# Tuning a helical minibinder against a bacterial PIG-L family deacetylase

The starting design was a 66-residue minibinder whose two helices, joined by a loop, lay across a patch of helices and loops on a bacterial PIG-L family deacetylase. All structures and outcomes here were computed, and none was measured in the lab.

Target sequence: MVISNKNILVIIAHPDDETIGCGGLLSKAAAQNAHCKVLLPLQRGDKRGIANWERLIAQLRSACDILGAELIISEQMVPDITAELYVHQLYGLINSYVDWAEIILTHWHGDSHQAHRAISRAVELATRPFRTHKTVLFFEIATSTDQAFTNTFSPNCFVELSPLDVENKKRAMLQYDTEMDAGRTPANLENQLRLRGAQSGQDFAEAYVIARHFF

Starting design: NRAEEIRAEIARLSREFYATFRRLIEVAMNAGDDDEEADREIAALQRLLHALARRIQELEEELERQ

Modelled complex:
């Protein structure tokens, strides 16, 4: 699987998912002249999330700049609250960007968070092989993907990261003022990358599950 | 014909869905911390978004049967 010069689309449910899930790959891909886009089709639908939205978007933009990715925010958006009810709307919002992409990165379909599963389902519908042939990888979100009782994320794809890629992922995470979960601190994101590196015979790796690939 | 009627209704409900979400955003952005009236309106708009999405889904399923 080659990422250099590819059109790469990341579809996320919330600001910071692009960094936690695939920040290392995005840094690596940008260094190899890939065209990376991060698509956010959901907006916070709760009172507090709506009030903080402009700040969150500014942080997301700064993170994407560090990772070398273009941020795409849909003109029309779907609320993240009960996003599983809006899969048809989500499909409509992402479909034209899927056509542009060669490689699509999105949430693990068995994630504990309903919004992550909704995004994954919309991607599944948009990438059915009778419609198009796209490479699709699932990323993991620390403190969400690993919280499901079932449907364990069992990686079969490891993206080797340079020390610079690890540093860029950590710098991107620092753009967010999300301090709550120890599993999401820059230090613990690096720990996860080191663990996945050890599992794959490398110093650092970012882990994925290949959902679709066509030779 | 029936398929054209269904597509027109889906389009109408979709415009309502996005208008409803824009209204929800407006109410939430203008609300105070202890604004019970705003909180009630937010909840009502959230319920309406759910109902609109469900109706659109039902019509899309009917359209596939045409």
């Amino acid at each position: 699987m080659v990422i250099s010069n590819k059109n790469i689309l990341v579809i996320i449910a919330h600001p910071d998912d692009e960094t936690i899930g695939c920040g290392g790959l995005l840094s690596k891909a940008a260094a190899q002249n890939a065209h990376c886009k991060v698509l956010l089709p959901l907006q916070r639908g709760d009172k507090r999330g709506i009030a903080n939205w402009e700040r969150l978007i500014a942080q997301l933009r700064s993170a994407c700049d560090i990772l070398g990715a273009e941020l795409i925010i849909s003109e029309q958006m779907v609320p993240d609250i009960t996003a599983e009810l809006y899969v048809h709307q989500l499909y409509g919002l992402i479909n034209s960007y899927v056509d542009w992409a060669e490689i699509i990165l999105t949430h693990w379909h068995g994630d504990s968070h309903q919004a992550h599963r909704a995004i994954s389902r919309a991607v599944e519908l948009a990438t059915r092989p009778f419609r198009t042939h796209k490479t699709v990888l699932f990323f993991e979100i620390a403190t969400s993907t690993d919280q499901a009782f079932t449907n364990t994320f069992s990686p079969n794809c490891f993206v080797e990261l340079s020390p610079l890629d690890v540093e860029n992922k950590k710098r991107a995470m620092l753009q967010y003022d999300t301090e709550m979960d120890a599993g999401r601190t820059p230090a613990n994101l690096e720990n996860q990358l080191r663990l996945r590196g050890a599992q794959s015979g490398q110093d650092f790796a970012e882990a994925y599950v290949i959902a679709r690939h066509f030779f | 014909n029936r398929a054209e009627e269904i597509r027109a209704e889906i389009a109408r409900l979709s415009r309502e869905f996005y208008a409803t979400f824009r209204r929800l955003i407006e109410v939430a952005m203008n609300a105070g911390d202890d604004d019970e009236e705003a909180d009630r309106e937010i909840a009502a708009l959230q319920r309406l978004l759910h109902a609109l999405a469900r109706r659109i889904q039902e019509l899309e399923e009917e359209l596939e049967r045409q």

Along the binder's first helix, F17 rested against target P79 and Y86, Y18 met target Q76, and F21 lay against target Q43, M77, V78 and P79. Binder I25 and A28 both touched target I50. Target K47 made a hydrogen bond to the backbone of G32 in the binder's loop, a salt bridge with binder D39 and a contact with binder I42. From there the second helix ran past target G45, L85 and Y86 to H88.

Each new design was made from the running best, initially this one, and compared with it.

## L to P at position 49

Binder L49, in the second helix, only grazed target P79 and Y86. With proline there, the design was a far poorer predicted binder. It could not be placed reliably on the target. Proline lacks the backbone NH that a helix uses for hydrogen bonding, so it probably disrupted the helix.

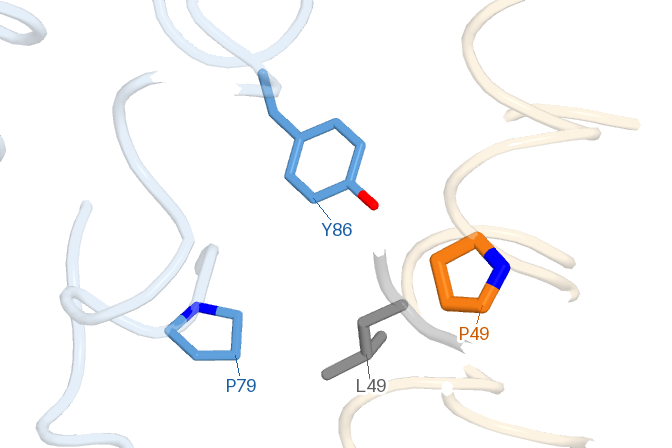
L to P at position 49 near target P79 and Y86, with the old side chain gray, the new one orange and target residues blue. These views use one predicted model apiece and draw its polar contacts as dashes; only those that persist from model to model count as bonds in the text.

## A to L at position 28

Leucine replaced binder A28, which touched target I50 from late in the first helix. The result was a poorer predicted binder. L28 still met target I50, but target K47 lost its contacts with binder G32, D39 and I42. The larger side chain may have crowded that lysine away from its partners.

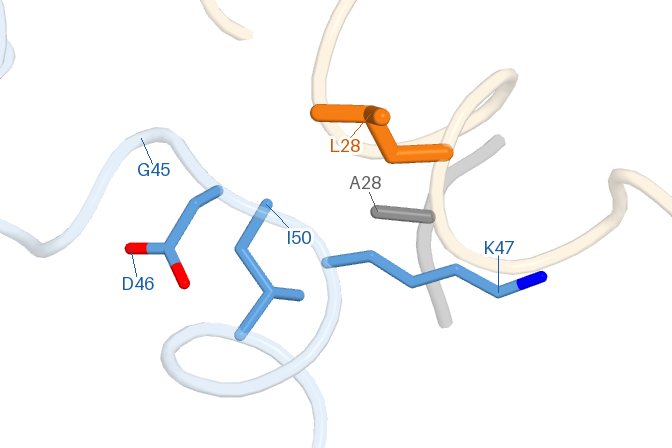
A to L at position 28, with target G45, D46, K47 and I50.

## I to L at position 42

Binder I42, leaning on target K47 from the second helix, became leucine. Predicted binding was essentially unchanged, and the replacement was not kept.

L42 held the same contact. Binder Y18 gained a hydrogen bond to the backbone of target Q89, while the hydrogen bonds from binder G32 and Q46 disappeared. These shifts may have balanced out, with either isomer suiting the lysine's hydrocarbon stem.

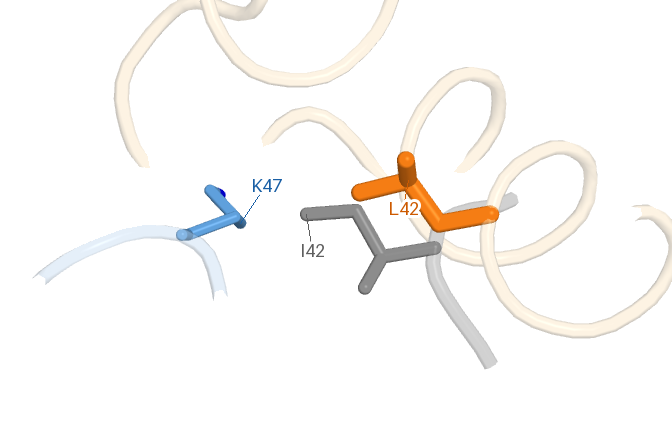
I to L at position 42, beside target K47.

## A to W at position 28

Binder A28, against target I50, was next replaced with tryptophan. This design was a poorer predicted binder than the start. W28 reached target D46, K47 and I50, and binder H50 gained hydrogen bonds to target T82 and Y86. Yet K47 again lost binder G32, D39 and I42, suggesting that the added contacts could not repay the disturbance.

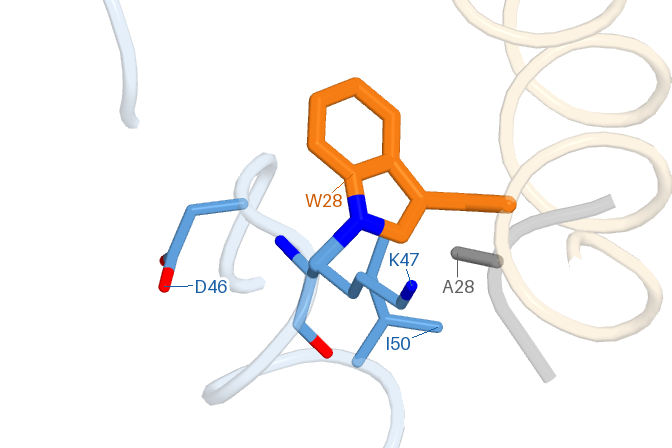
A to W at position 28, with target D46, K47 and I50.

## F to L at position 17, A to S at 31 and G to P at 32

Binder F17 lay against target P79 and Y86. In the binder's loop, A31 brushed target K47 and G32 bonded to it through the backbone. Replacing them with leucine, serine and proline gave a better predicted binder, which became the running best.

All three positions kept their contacts. Binder L49 settled against target P79 and binder H50 against target T82, while binder F21 drew away from target M77 and V78. Proline may have stiffened the loop, or leucine eased the fit, but no replacement was tested alone.

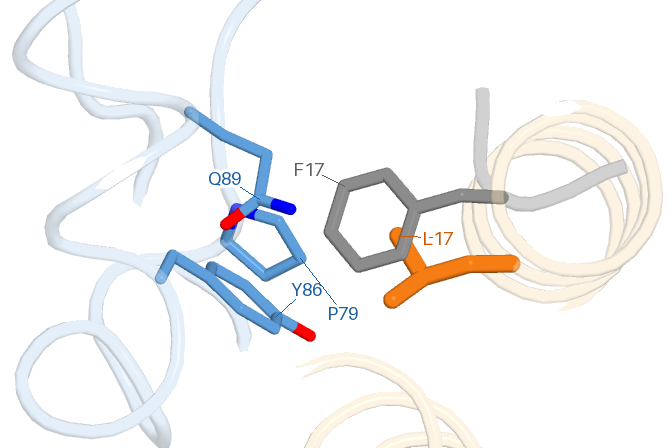
F to L at position 17, with target P79, Y86 and Q89.

## F to Y at position 21

Binder F21 now sat against target Q43 and P79, and tyrosine added a hydroxyl to its ring. The design was a much poorer predicted binder.

Y21 formed hydrogen bonds to target Q43 and the backbone of R44, and also touched M77, V78 and P79. However, binder L24, Q46 and L49 lost contact with target I50, I81 and P79, respectively. Accommodating the hydroxyl may have shifted both helices, and burying a polar group also means stripping away its water.

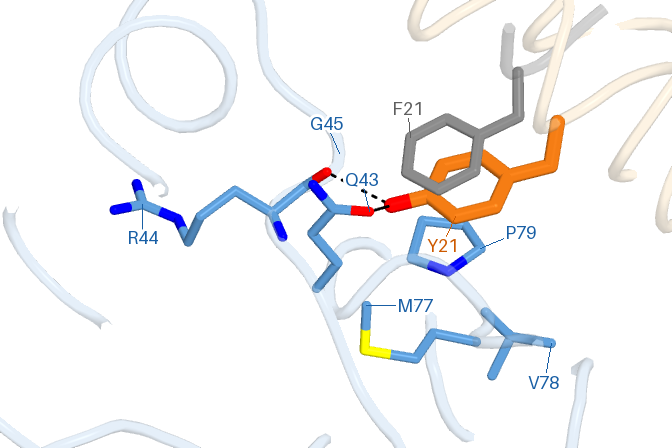
F to Y at position 21, among target Q43, R44, M77, V78 and P79.

## F to V at position 21

Valine took the place of the same binder ring, next to target Q43 and P79. A far poorer predicted binder resulted. V21 only skimmed target M77 and P79, and binder L24 and Q46 again parted from target I50 and I81. Valine was probably too short to fill the space between the target's loops.

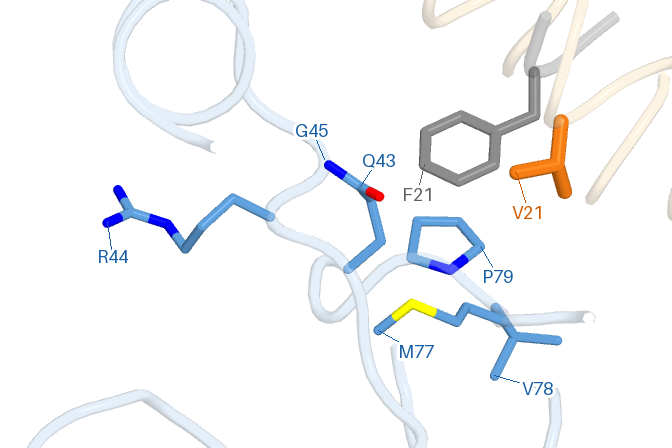
F to V at position 21, among target Q43, M77, V78 and P79.

## E to K at position 60

Binder E60, late in the second helix, rested on target H88. Reversing its charge with lysine made the design a much poorer predicted binder. K60 made only glancing contact with target H88 and Q89. An acidic side chain may suit the histidine better, although the small change in contacts does not fully explain so large a drop.

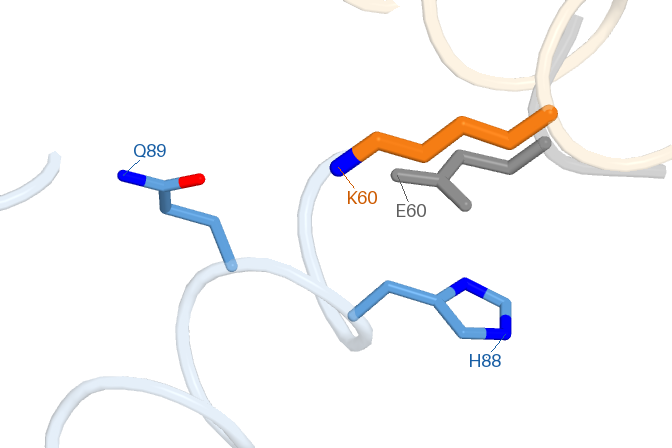
E to K at position 60, beside target H88 and Q89.

## A to M at position 28, D to A at 33 and E to W at 60

In the running best, A28 touched target K47 and I50, loop residue D33 grazed K47, and E60 met target H88. With methionine, alanine and tryptophan in their places, the design was a poorer predicted binder.

M28 and W60 kept the old contacts, while A33 had no lasting partner. Target K47 lost its bonds to binder P32 and D39. That echoed the other large residues at position 28, though the three effects cannot be separated.

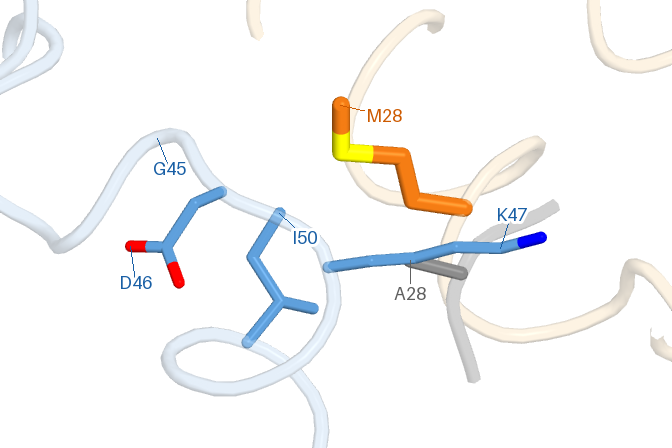
A to M at position 28, with target G45, D46, K47 and I50.

## F to Q at position 21

Glutamine replaced binder F21, the ring against target Q43 and P79. This was a far poorer predicted binder, with no dependable position on the target. A flexible polar side chain probably could not stand in for a flat nonpolar one. Together with tyrosine and valine, it suggested a site sensitive to both shape and polarity.

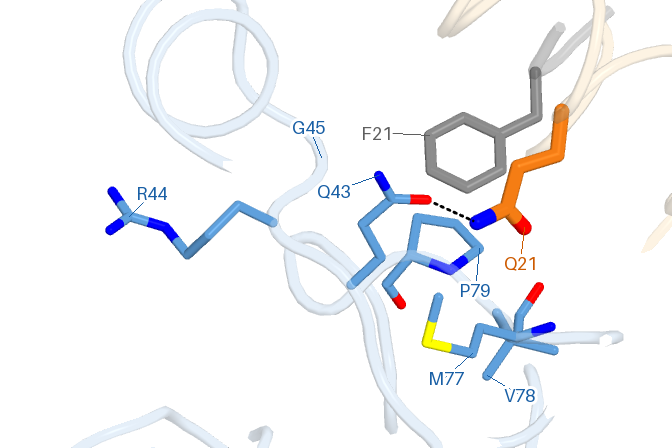
F to Q at position 21, with target Q43, M77, V78 and P79.

## I to W at position 25, I to Y at 42 and E to S at 64

Binder I25 touched target I50, binder I42 touched target K47, and binder E64 just reached target H88. Changing them to tryptophan, tyrosine and serine produced a much poorer predicted binder.

W25 spread across target Q43, I50 and W53, Y42 added a hydrogen bond to the backbone of target G45, and S64 fell out of regular contact. Binder P32 and Q46 lost their hydrogen bonds, and binder L24 left target I50. The large rings may have displaced existing interactions, though the serine could also have contributed.

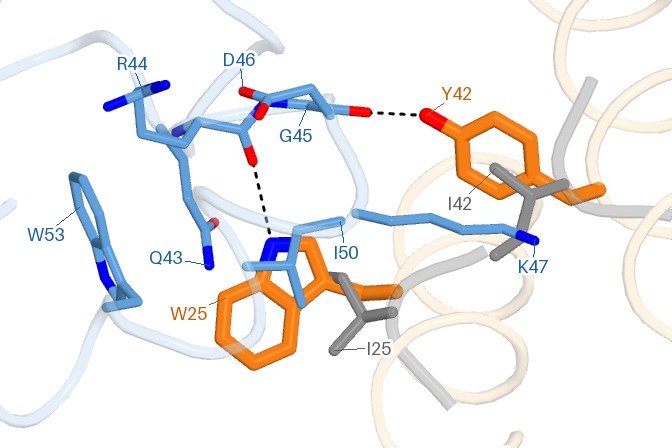
I to W at position 25 and I to Y at 42, with target Q43, G45, K47, I50 and W53.

## Y to F at position 18

Binder Y18 met target Q76 from the first helix, and phenylalanine removed its hydroxyl. The design was a better predicted binder and took over as the running best. F18 kept Q76 and added target V78 and Y86. With no hydroxyl to keep solvated, the ring could probably settle closer to these largely nonpolar side chains.

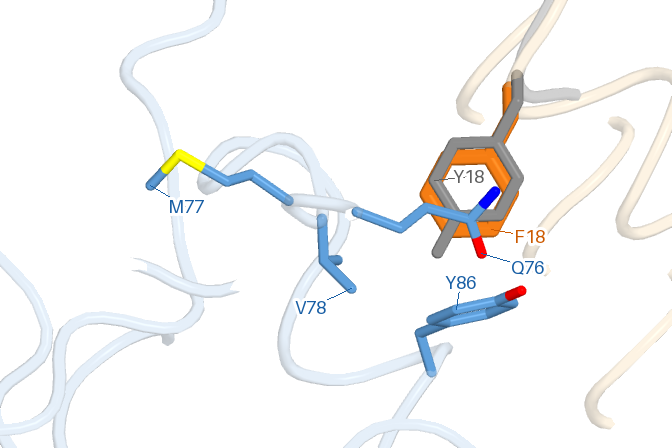
Y to F at position 18, with target Q76, M77, V78 and Y86.

## M to R at position 29

Binder M29, near the end of the first helix, lay against target I50. Arginine there made for a far poorer predicted binder. R29 scarcely reached I50, and contacts shifted along the helix: binder S14 lost its hydrogen bond to target Y86, binder F18 left Y86, and binder L17 left target P79. A charged group was probably a poor partner for the nonpolar isoleucine.

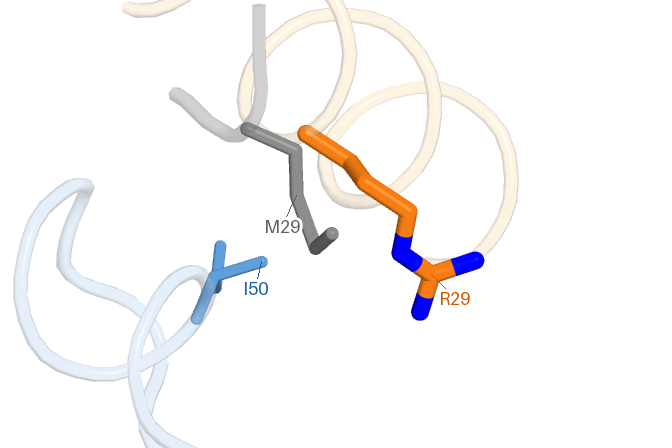
M to R at position 29, beside target I50.

## L to T at position 24, I to E at 42 and L to M at 49

Binder L24, I42 and L49 touched target I50, K47 and P79, respectively. They became threonine, glutamate and methionine, and the design was a much poorer predicted binder.

M49 reached target P79 and Y86, but neither T24 nor E42 stayed in contact, despite the glutamate's potential to pair with K47. Binder S14 and F18 also let go of target Y86. Trading nonpolar side chains for polar ones was a plausible cause, though none of these replacements was isolated.

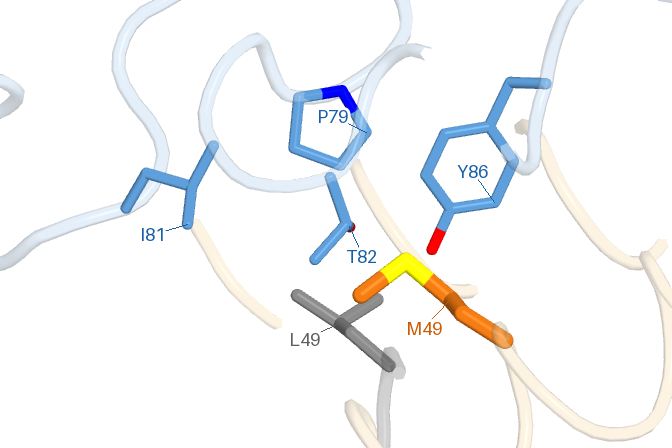
L to M at position 49, with target P79, I81, T82 and Y86.

## H to I at position 50

Binder H50, in the second helix, was by now only lightly touching target T82 and L85. Isoleucine gave a better predicted binder and was carried forward in the running best. The new side chain brushed target I81, T82 and L85. A nonpolar residue may suit this mostly nonpolar patch, but such faint contacts leave the gain largely unexplained.

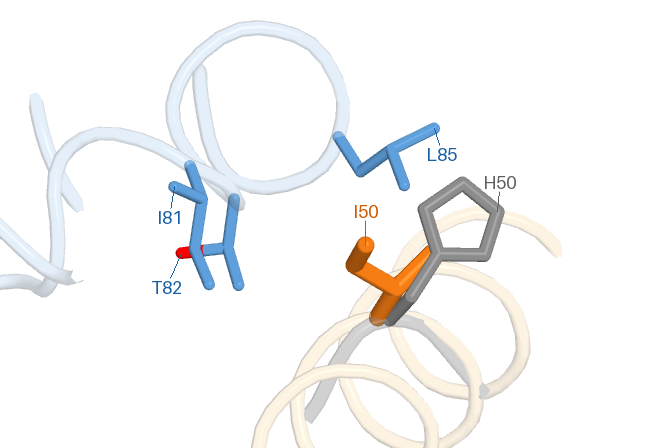
H to I at position 50, with target I81, T82 and L85.

## I to M at position 25, A to G at 28 and A to L at 53

Binder I25 and A28 both met target I50, while binder A53 sat against target T82 and L85. Introducing methionine, glycine and leucine left a far poorer predicted binder. Its placement was too uncertain to assign contacts. Glycine may have loosened the first helix, or leucine may have been too large at position 53.

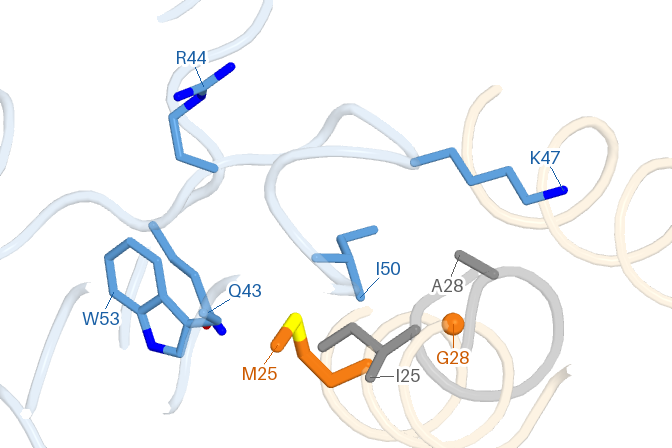
I to M at position 25 and A to G at 28, with target Q43, K47, I50 and W53.

## I to V at position 25, D to H at 39 and A to L at 53

Binder I25 touched target I50, binder D39 formed the salt bridge with target K47, and binder A53 faced target T82 and L85. With valine, histidine and leucine, the design was a much poorer predicted binder, again without a trustworthy placement.

The recurring leucine hinted at crowding around position 53. However, both designs also changed position 25, and this one removed the charge that paired with K47.

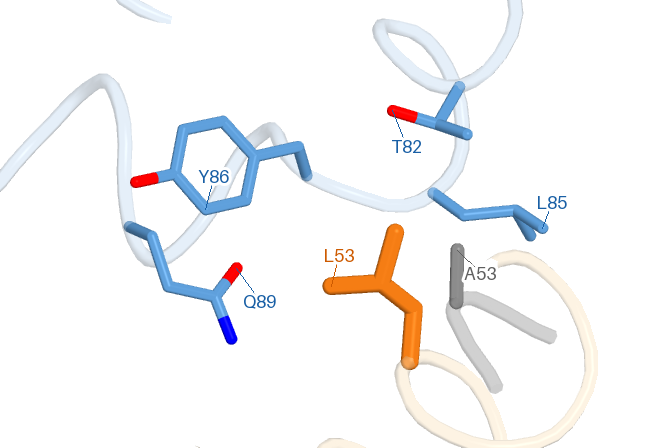
A to L at position 53, with target T82, L85, Y86 and Q89.

## The final design

The best design overall carried F to L at position 17, Y to F at 18, A to S at 31, G to P at 32 and H to I at 50. It was a far better predicted binder than the start, and its interface was modelled with confidence.

Final sequence: NRAEEIRAEIARLSRELFATFRRLIEVAMNSPDDDEEADREIAALQRLLIALARRIQELEEELERQ

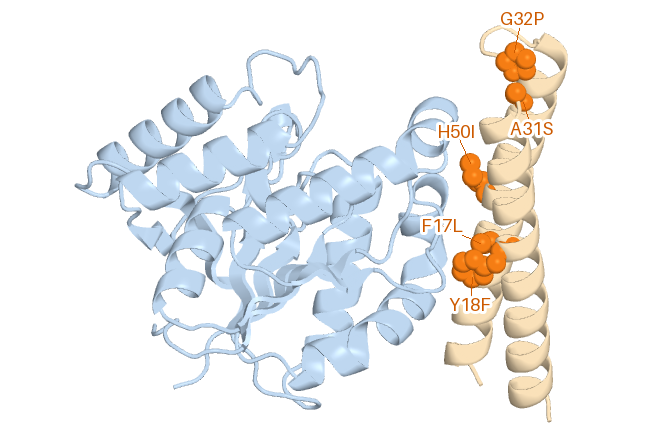
The final complex, with the target pale blue, the binder pale orange and the side chains that differ from the start as orange spheres.

## What this target wants from a binder

The predictions favored a nonpolar face on the binder's first helix. L17, F18 and F21 covered the surface around target Q43, V78, P79 and Y86, with phenylalanine preferred to tyrosine at both 18 and 21. Near target I50, they favored keeping binder L24, I25 and M29, with a small alanine at 28. Every larger residue tried at 28 came with the loss of target K47's bonds to binder position 32 and D39.

On the second helix, the favored design paired the acidic D39 with target K47, beside an aliphatic residue at 42, where isoleucine and leucine fared alike. Binder Q46 bonded to the backbone of target G45, and binder L49, I50 and A53 offered nonpolar side chains to the stretch from target P79 to L85. Binder E60 met target H88 and Q89. The preferences at binder positions 17, 24, 25, 31, 32, 39 and 53 are less certain, because these changed only in combination.

The predictions argued against proline within the second helix, positive charge at 29 or 60, a smaller or more polar residue at 21, and extra bulk that gains new contacts at the expense of those around target K47.